Interviewer: A glutamate juts from a helix, beside an arginine and near two loops. That is the site on our target, a bacterial four helix bundle protein, and the binder is a nanobody.

Target sequence: MGARTYEDLEIWQRSHAFVLRMYAITANFPREELFGLSSQLRRAAVSIAANIAEGFVKRSKNEKLRFYNIAHGSLEECRYYLRLALDLKYADTTAETRELAEISRMFDAYQRAIAASRYKSLAGFAIGVASGCWLLASGFRW

Starting nanobody: QVQLVESGGGLVQAEGSLRLSCLVSGDVDDLVNIGWYRQAPGKQREFVARILVLDSIKYADSVRGRFTISKDNSKKTLYLQMGSLQPEDTAVYYCRLIHFRQYWGQGTQVTVSS

The two are predicted to dock like this:
């Protein structure tokens, strides 16, 4: 019963919580943004968690990296939207921006582990946050 | 805490003029993302005019050329100068501020008689 699903991954769990937070925050944006910034931020946030889930089930290292790179790019898009929301005074997004920075560091560690991996599968990766917000690989080495 | 108080409403004849004020209390240094909305009886609240970041101004098409929005940051007051008023402008006028939250005033009644 190790990581049987993407829901066991800490990087997914924190990204999904971020998605839920984005829906809560954008509900308070001006109605004028319903099909503007609100829609764009929600789409980008969902893309983070969705691409982690898709990459989880890919069998090859290169395919996993492709989807995790898409997820990481969507994270950076969200970082810009949070900065924009702050600068437009729609919401104080300081805490959420800090959380994205932590998730971004988790992406960096996760992608480095995949790229350098001696493991056959990353489904069993233990997700831990230590000083510097890293992931522990719990797969097998060869 | 931020509060908005509108004033300046009243009864005015068609083609007349009226000036609304919205006093902003609280920790707000620059009045941006602030504007006017109105609600006629039985209708949805609609946008009238607003000042955005970098002091960009937008008007609803129905009031362009007749209404002028302005602000005085030192008095923490938003203004709406309404000219060429018509009976269709009759509504409760609300001040709205977006300052990390959405704030509304209680509204001020404007009634334009024919």
């Amino acid at each position: 019963m190790g990581a049987r699903t993407y829901e066991d991954l800490e990087i997914w769990q924190r990204s999904h919580a971020f998605v839920l937070r984005m829906y809560a925050i954008t509900a308070n944006f001006p109605r004028e943004e319903l099909f503007g910034l609100s829609s764009q931020l929600r789409r980008a946030a969902v893309s983070i968690a969705a691409n982690i889930a898709e990459g989880f089930v890919k069998r090859s290292k290169n395919e996993k990296l492709r989807f995790y790179n898409i997820a990481h790019g969507s994270l950076e898009e969200c970082r810009y939207y949070l900065r924009l929301a702050l600068d437009l005074k729609y919401a104080d997004t300081t805490a959420e921006t800090r959380e994205l920075a932590e998730i971004s560091r988790m992406f960096d560690a996760y992608q480095r582990a995949i790229a350098a991996s001696r493991y056959k599968s990353l489904a069993g990766f233990a997700i831990g946050v230590a000083s510097g917000c890293w992931l522990l690989a719990s797969g097998f080495r060869w | 805490q931020v509060q908005l108080v509108e004033s300046g409403g009243g009864l005015v004849q068609a083609e007349g003029s009226l000036r609304l004020s919205c006093l902003v209390s609280g920790d707000v240094d620059d009045l941006v993302n602030i504007g006017w909305y109105r609600q006629a009886p039985g209708k949805q609240r609609e946008f009238v005019a607003r000042i955005l970041v970098l002091d960009s101004i937008k008007y609803a098409d129905s009031v362009r050329g007749r209404f002028t929005i302005s602000k005085d940051n030192s008095k923490k007051t938003l203004y709406l100068q309404m000219g060429s008023l018509q009976p269709e402008d009759t509504a409760v006028y609300y001040c709205r501020l977006i300052h990390f939250r959405q704030y509304w005033g209680q509204g001020t009644q404007v009634t334009v008689s024919s």

How do they meet?

Designer: Every structure and outcome here comes from computational prediction, with nothing measured in an assay. Numbering is sequential along each chain, without an antibody scheme. The target's Glu32 forms salt bridges with the binder's Arg50 and Arg96 and a hydrogen bond with its Tyr37. In CDR3, Ile98 rests on target Pro30, while Phe100 lies against target Leu86, Lys89, Ala91 and Asp92.

Interviewer: The first step combines R50F in CDR2 with F100S. What happens?

Designer: Predicted binding is reduced, and the binder cannot be placed reliably. Phenylalanine cannot keep the salt bridge to target Glu32, and serine offers little of the old ring's surface. Either loss could be responsible.

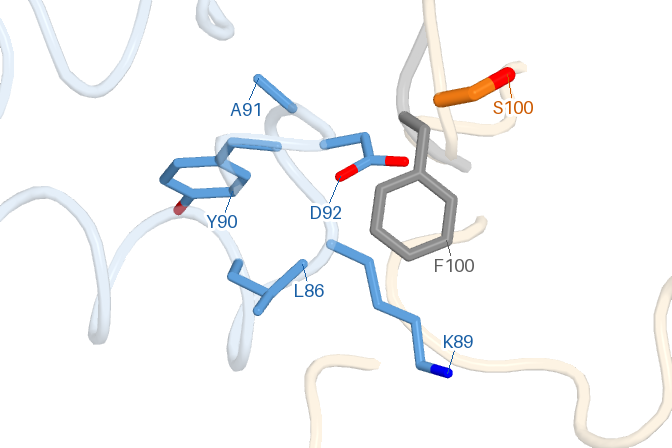
F100S overlaid on the earlier pose near target Leu86 and Lys89 to Asp92, with the old side chain gray, the new one orange and target residues blue. Each close-up shows one of several predicted models, with close polar atoms joined by dashes; some don't hold up in repeat predictions, and the text doesn't count them.

Interviewer: What about N33S, I98T and F100N?

Designer: The set is computed to be unfavorable, with no dependable pose. In CDR1, Asn33 donates a hydrogen bond to the backbone of target Leu88, which serine may be too short to reach. The other substitutions make two hydrophobic contacts polar.

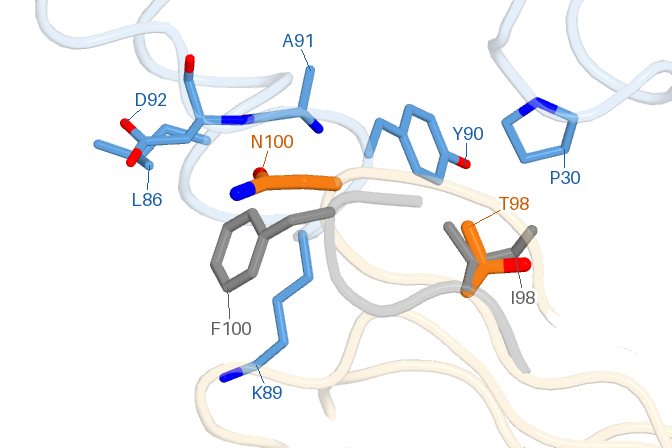
F100N and I98T overlaid on the earlier pose, by target Pro30, Leu86 and Lys89 to Asp92.

Interviewer: And R50H with F100V?

Designer: Predicted binding is reduced, and the placement is uncertain. Histidine is shorter than arginine and mostly neutral, so it is probably a poor partner for target Glu32. Valine stays hydrophobic but lacks the ring's reach.

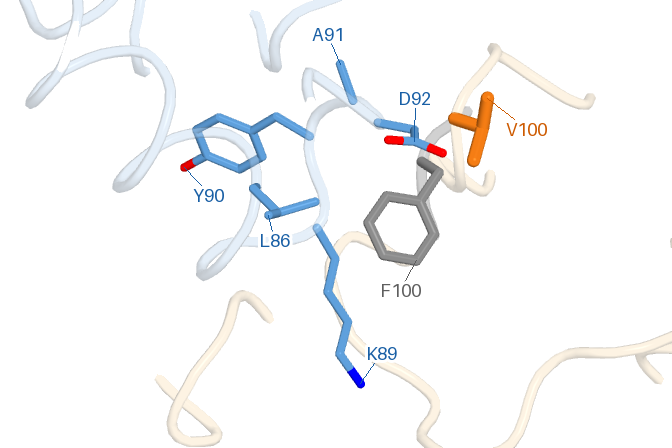
F100V beside target Leu86 and Lys89 to Asp92.

Interviewer: How do N33T, R96K and F100T fare?

Designer: They are computed to be unfavorable, again without a trustworthy pose. Lysine keeps the charge facing target Glu32, though with a different geometry. Every step so far removes the binder's Phe100, which makes it a suspect, but none changes it alone.

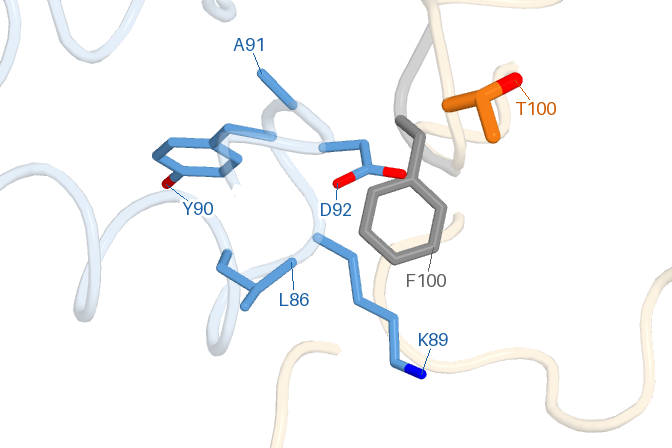
F100T overlaid on the earlier pose, near target Leu86 and Lys89 to Asp92.

Interviewer: What comes of I98L, F100Y and Q102P, all in CDR3?

Designer: Predicted binding is improved, making this the best design so far. Leu98 extends beyond target Pro30 to Asn28 and Tyr90. Tyr100 keeps the ring contacts and the backbone hydrogen bond to target Lys89, and adds a backbone bond to Asp92. Pro102 settles against target Asn28, where glutamine made no steady contact.

Elsewhere, the binder's Tyr37 and Arg96 release Glu32 and its Val32 leaves Lys89, while its Leu52 and Lys58 move against Glu32. The broader CDR3 fit plausibly outweighs the losses, though no single substitution can take the credit.

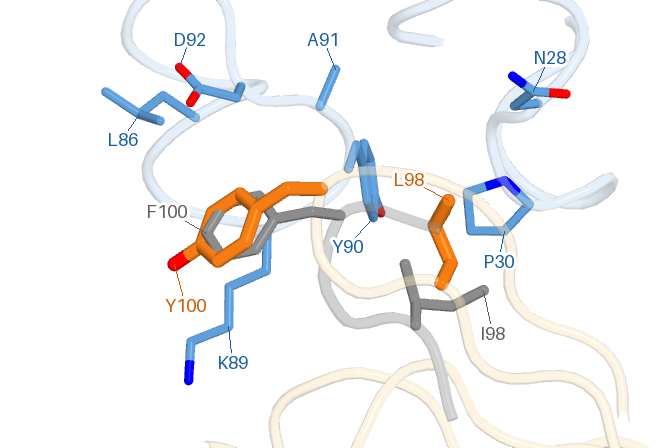
F100Y and I98L among target Asn28, Pro30, Leu86 and Lys89 to Asp92.

Interviewer: On that design, what do R50N and K58D do in CDR2?

Designer: The pair is computed to be favorable and is carried forward. Asn50 trades the salt bridge with target Glu32 for a hydrogen bond. Asp58 forms a salt bridge with target Arg31, despite sitting near the like charge of Glu32, and Leu98 gains contact with target Phe29. Removing two positive charges near Arg31 and giving it a partner may explain the gain.

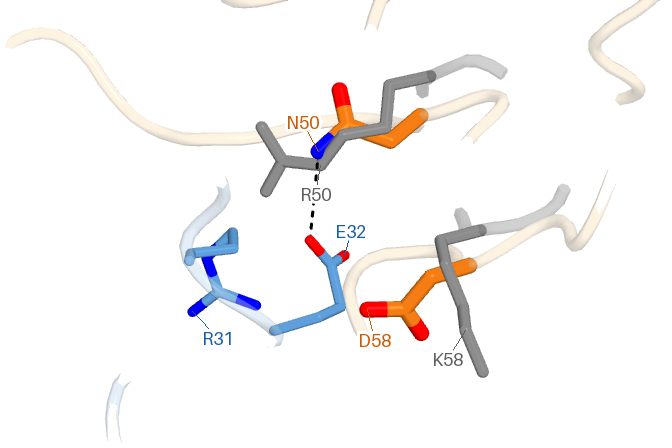
K58D and R50N with target Arg31 and Glu32.

Interviewer: Next, L98F with H99F?

Designer: Predicted binding is sharply reduced, and no reliable pose emerges. Leu98 fits among target Asn28, Phe29, Pro30 and Tyr90, where a rigid ring may be too bulky. His99 only grazes target Lys89, so its part is unclear.

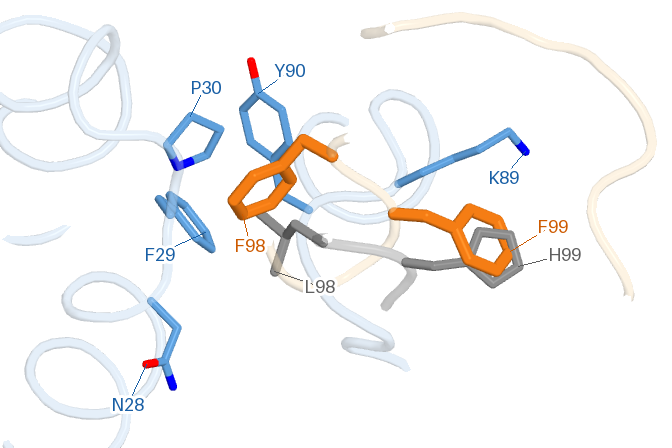
L98F and H99F near target Asn28, Phe29, Pro30, Lys89 and Tyr90.

Interviewer: Suppose L98I, Y100F and P102Q restore the original CDR3?

Designer: That is computed to be unfavorable. Ile98 loses target Asn28 and Phe29, Phe100 loses the backbone bond to Asp92, and Gln102 hardly reaches Asn28. Some CDR2 contacts fall away too. The trio of Leu98, Tyr100 and Pro102 therefore seems to matter with either version of CDR2.

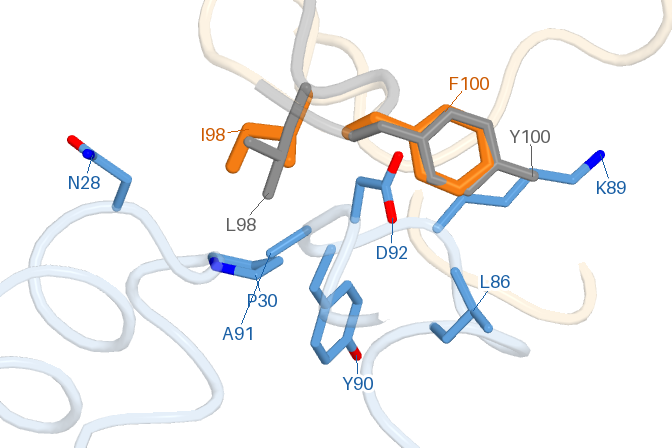
Y100F and L98I among target Asn28, Pro30, Leu86 and Lys89 to Asp92.

Interviewer: What does Y100R do alone?

Designer: Predicted binding is greatly reduced, leaving the pose in doubt. This isolates position 100. Arginine might look like a partner for target Asp92, but it also brings positive charge toward Lys89, and its flexible chain probably cannot cover the loop as the ring does.

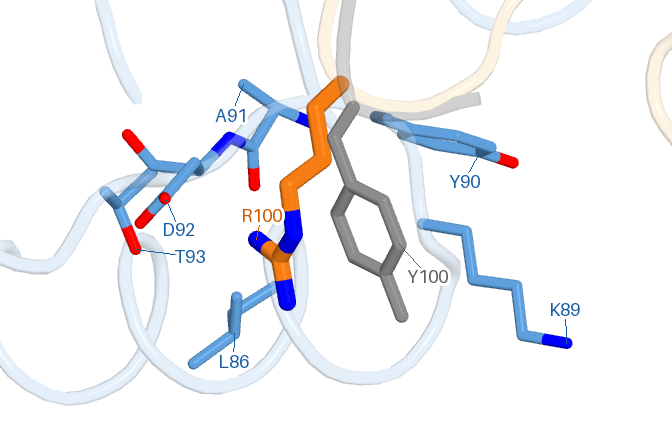
Y100R overlaid on the earlier pose, near target Leu86 and Lys89 to Thr93.

Interviewer: And R96Q with Y100K?

Designer: Together they are computed to be strongly unfavorable, with no settled placement. The binder's Arg96 now donates a hydrogen bond to the backbone of target Asn28, which glutamine may not reach. Lysine likely shares arginine's problem at position 100, but the effects cannot be separated.

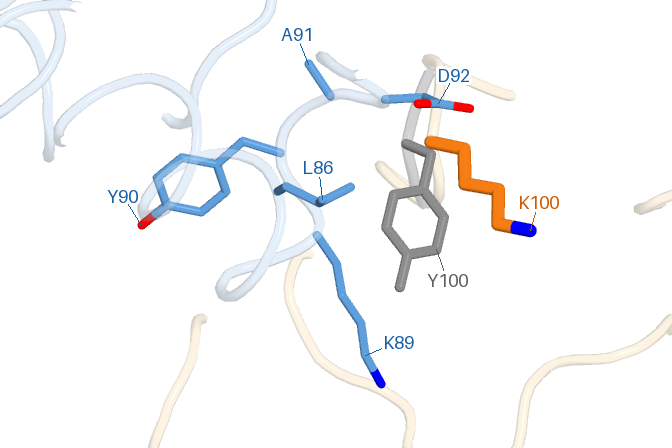
Y100K overlaid on the earlier pose, near target Leu86 and Lys89 to Asp92.

Interviewer: How about Y100H?

Designer: Predicted binding is much reduced. His100 keeps both backbone hydrogen bonds and touches target Leu86 and Lys89, but no longer lies against Ala91 and Asp92. The binder's His99 gains contact with Lys89, while Asn50 loses its bond to Glu32. Backbone pairing is apparently insufficient without a larger, more hydrophobic ring.

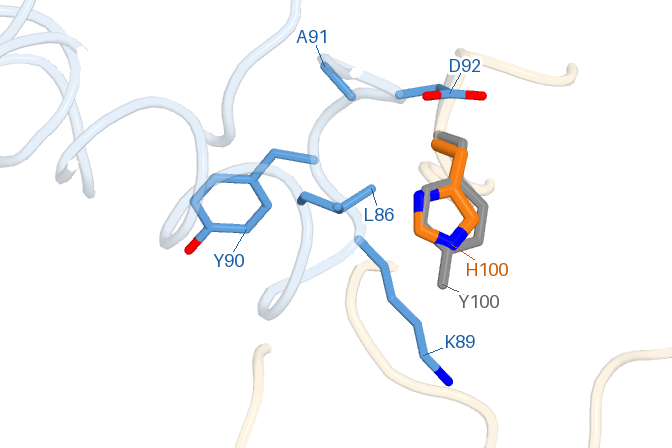
Y100H beside target Leu86 and Lys89 to Asp92.

Interviewer: What follows from N33I and N50Y?

Designer: This step is computed to be highly unfavorable. Ile33 still touches target Tyr90, but its side chain cannot make asparagine's hydrogen bond to the Leu88 backbone. Tyr50 gives up the bond to target Glu32 and finds no stable contact, and Val53 slips off Leu88. Added bulk does not seem to compensate for the polar contacts.

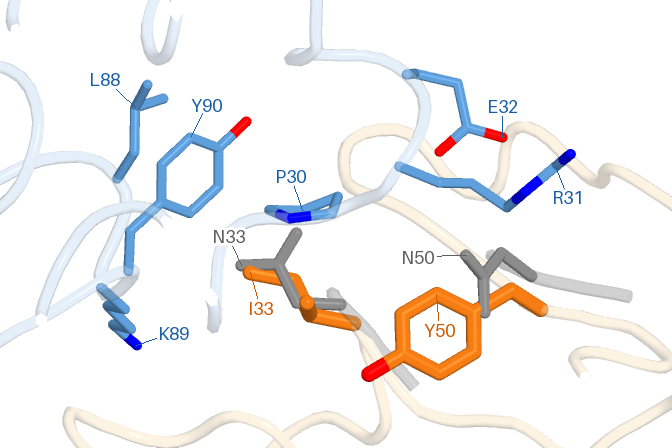
N33I and N50Y near target Pro30 to Glu32 and Leu88 to Tyr90.

Interviewer: And V53S with D58R?

Designer: Predicted binding is reduced by a wide margin. Ser53 merely brushes target Leu88, where valine made a hydrophobic contact. Arg58 gains a salt bridge to target Glu32 but forfeits the one to Arg31. Arg31 may be the more useful partner, although the lost valine could also account for the drop.

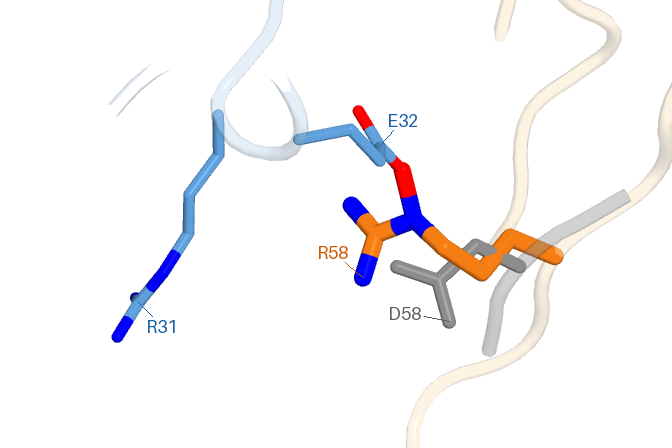
D58R with target Arg31 and Glu32.

Interviewer: What does L52T do in CDR2?

Designer: It is computed to be favorable, and this becomes the best design so far. Thr52 keeps leucine's contact with target Glu32 but lets go of Pro30. The binder's Val53 gains target Tyr90, and its Tyr59 backbone forms a hydrogen bond with Arg31. Meanwhile, Asn50 loses its bond to Glu32, and Asp58 no longer presses against that residue. Perhaps the smaller side chain lets CDR2 settle differently, but this mixed exchange does not fully explain the gain.

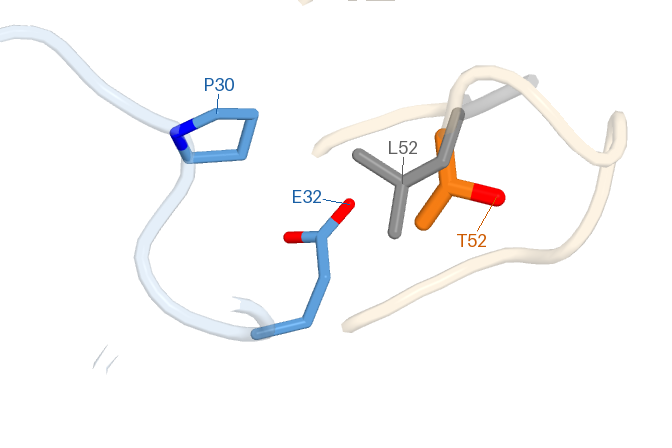
L52T beside target Pro30 and Glu32.

Interviewer: From there, L98K and P102R?

Designer: Predicted binding is heavily reduced, and the binder has no convincing pose. Lysine puts a charge where leucine meets target Phe29, Pro30 and Tyr90, and a long arginine replaces the compact proline against Asn28. Either could upset CDR3.

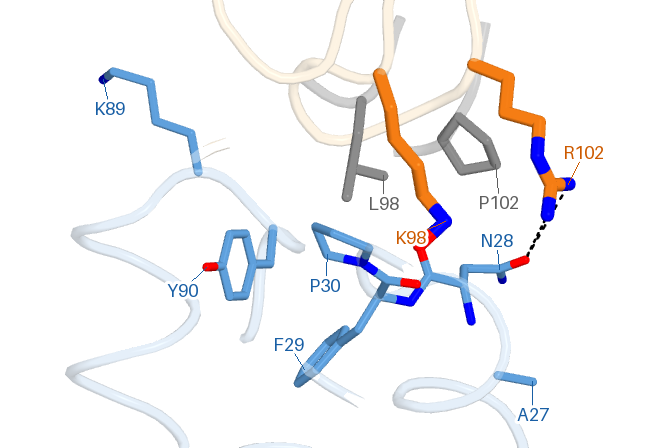
L98K and P102R near target Ala27 to Pro30, Lys89 and Tyr90.

Interviewer: And L98Q?

Designer: It is computed to be very unfavorable. Gln98 still touches target Asn28 and Tyr90, and even adds a hydrogen bond to the Tyr90 backbone. However, it loses Phe29 and Pro30, and the binder's Tyr59 loses its bond to Arg31. Hydrophobic contact appears to be worth more here than the new bond.

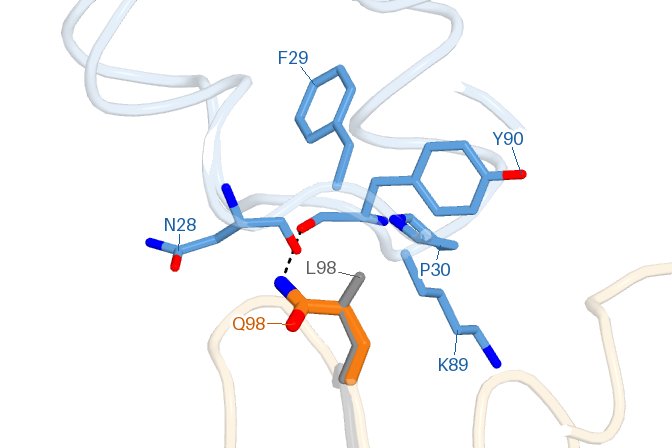
L98Q among target Asn28, Phe29, Pro30, Lys89 and Tyr90.

Interviewer: Which design is best overall?

Designer: The one carrying R50N, L52T, K58D, I98L, F100Y and Q102P. Its predicted binding is greatly improved over the start, and its interface is modelled with confidence.

Final nanobody: QVQLVESGGGLVQAEGSLRLSCLVSGDVDDLVNIGWYRQAPGKQREFVANITVLDSIDYADSVRGRFTISKDNSKKTLYLQMGSLQPEDTAVYYCRLLHYRPYWGQGTQVTVSS

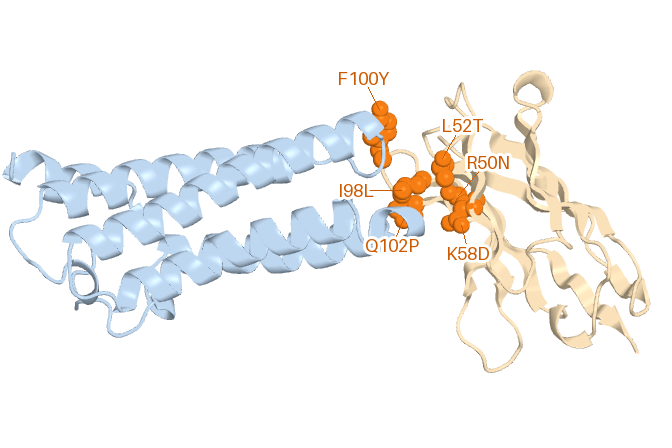
The whole final complex, with the target pale blue, the binder pale orange and side chains that differ from the start as orange spheres.

Interviewer: So what does this target want from a binder?

Designer: The predictions favor a CDR3 fitted to both target loops. That means a large aromatic at binder position 100, with tyrosine's backbone bonded to target Lys89 and Asp92, and leucine at 98 against Phe29, Pro30 and Tyr90. They also favor the small threonine at 52 beside target Glu32.

With less certainty, because these change only in groups, they favor Pro102 against target Asn28, Asp58 paired with Arg31, a neutral Asn50, and Asn33 and Val53 at Leu88. They argue against histidine or positive charge at 100, a polar residue at 98, and chasing salt bridges to Glu32 at the expense of the other contacts.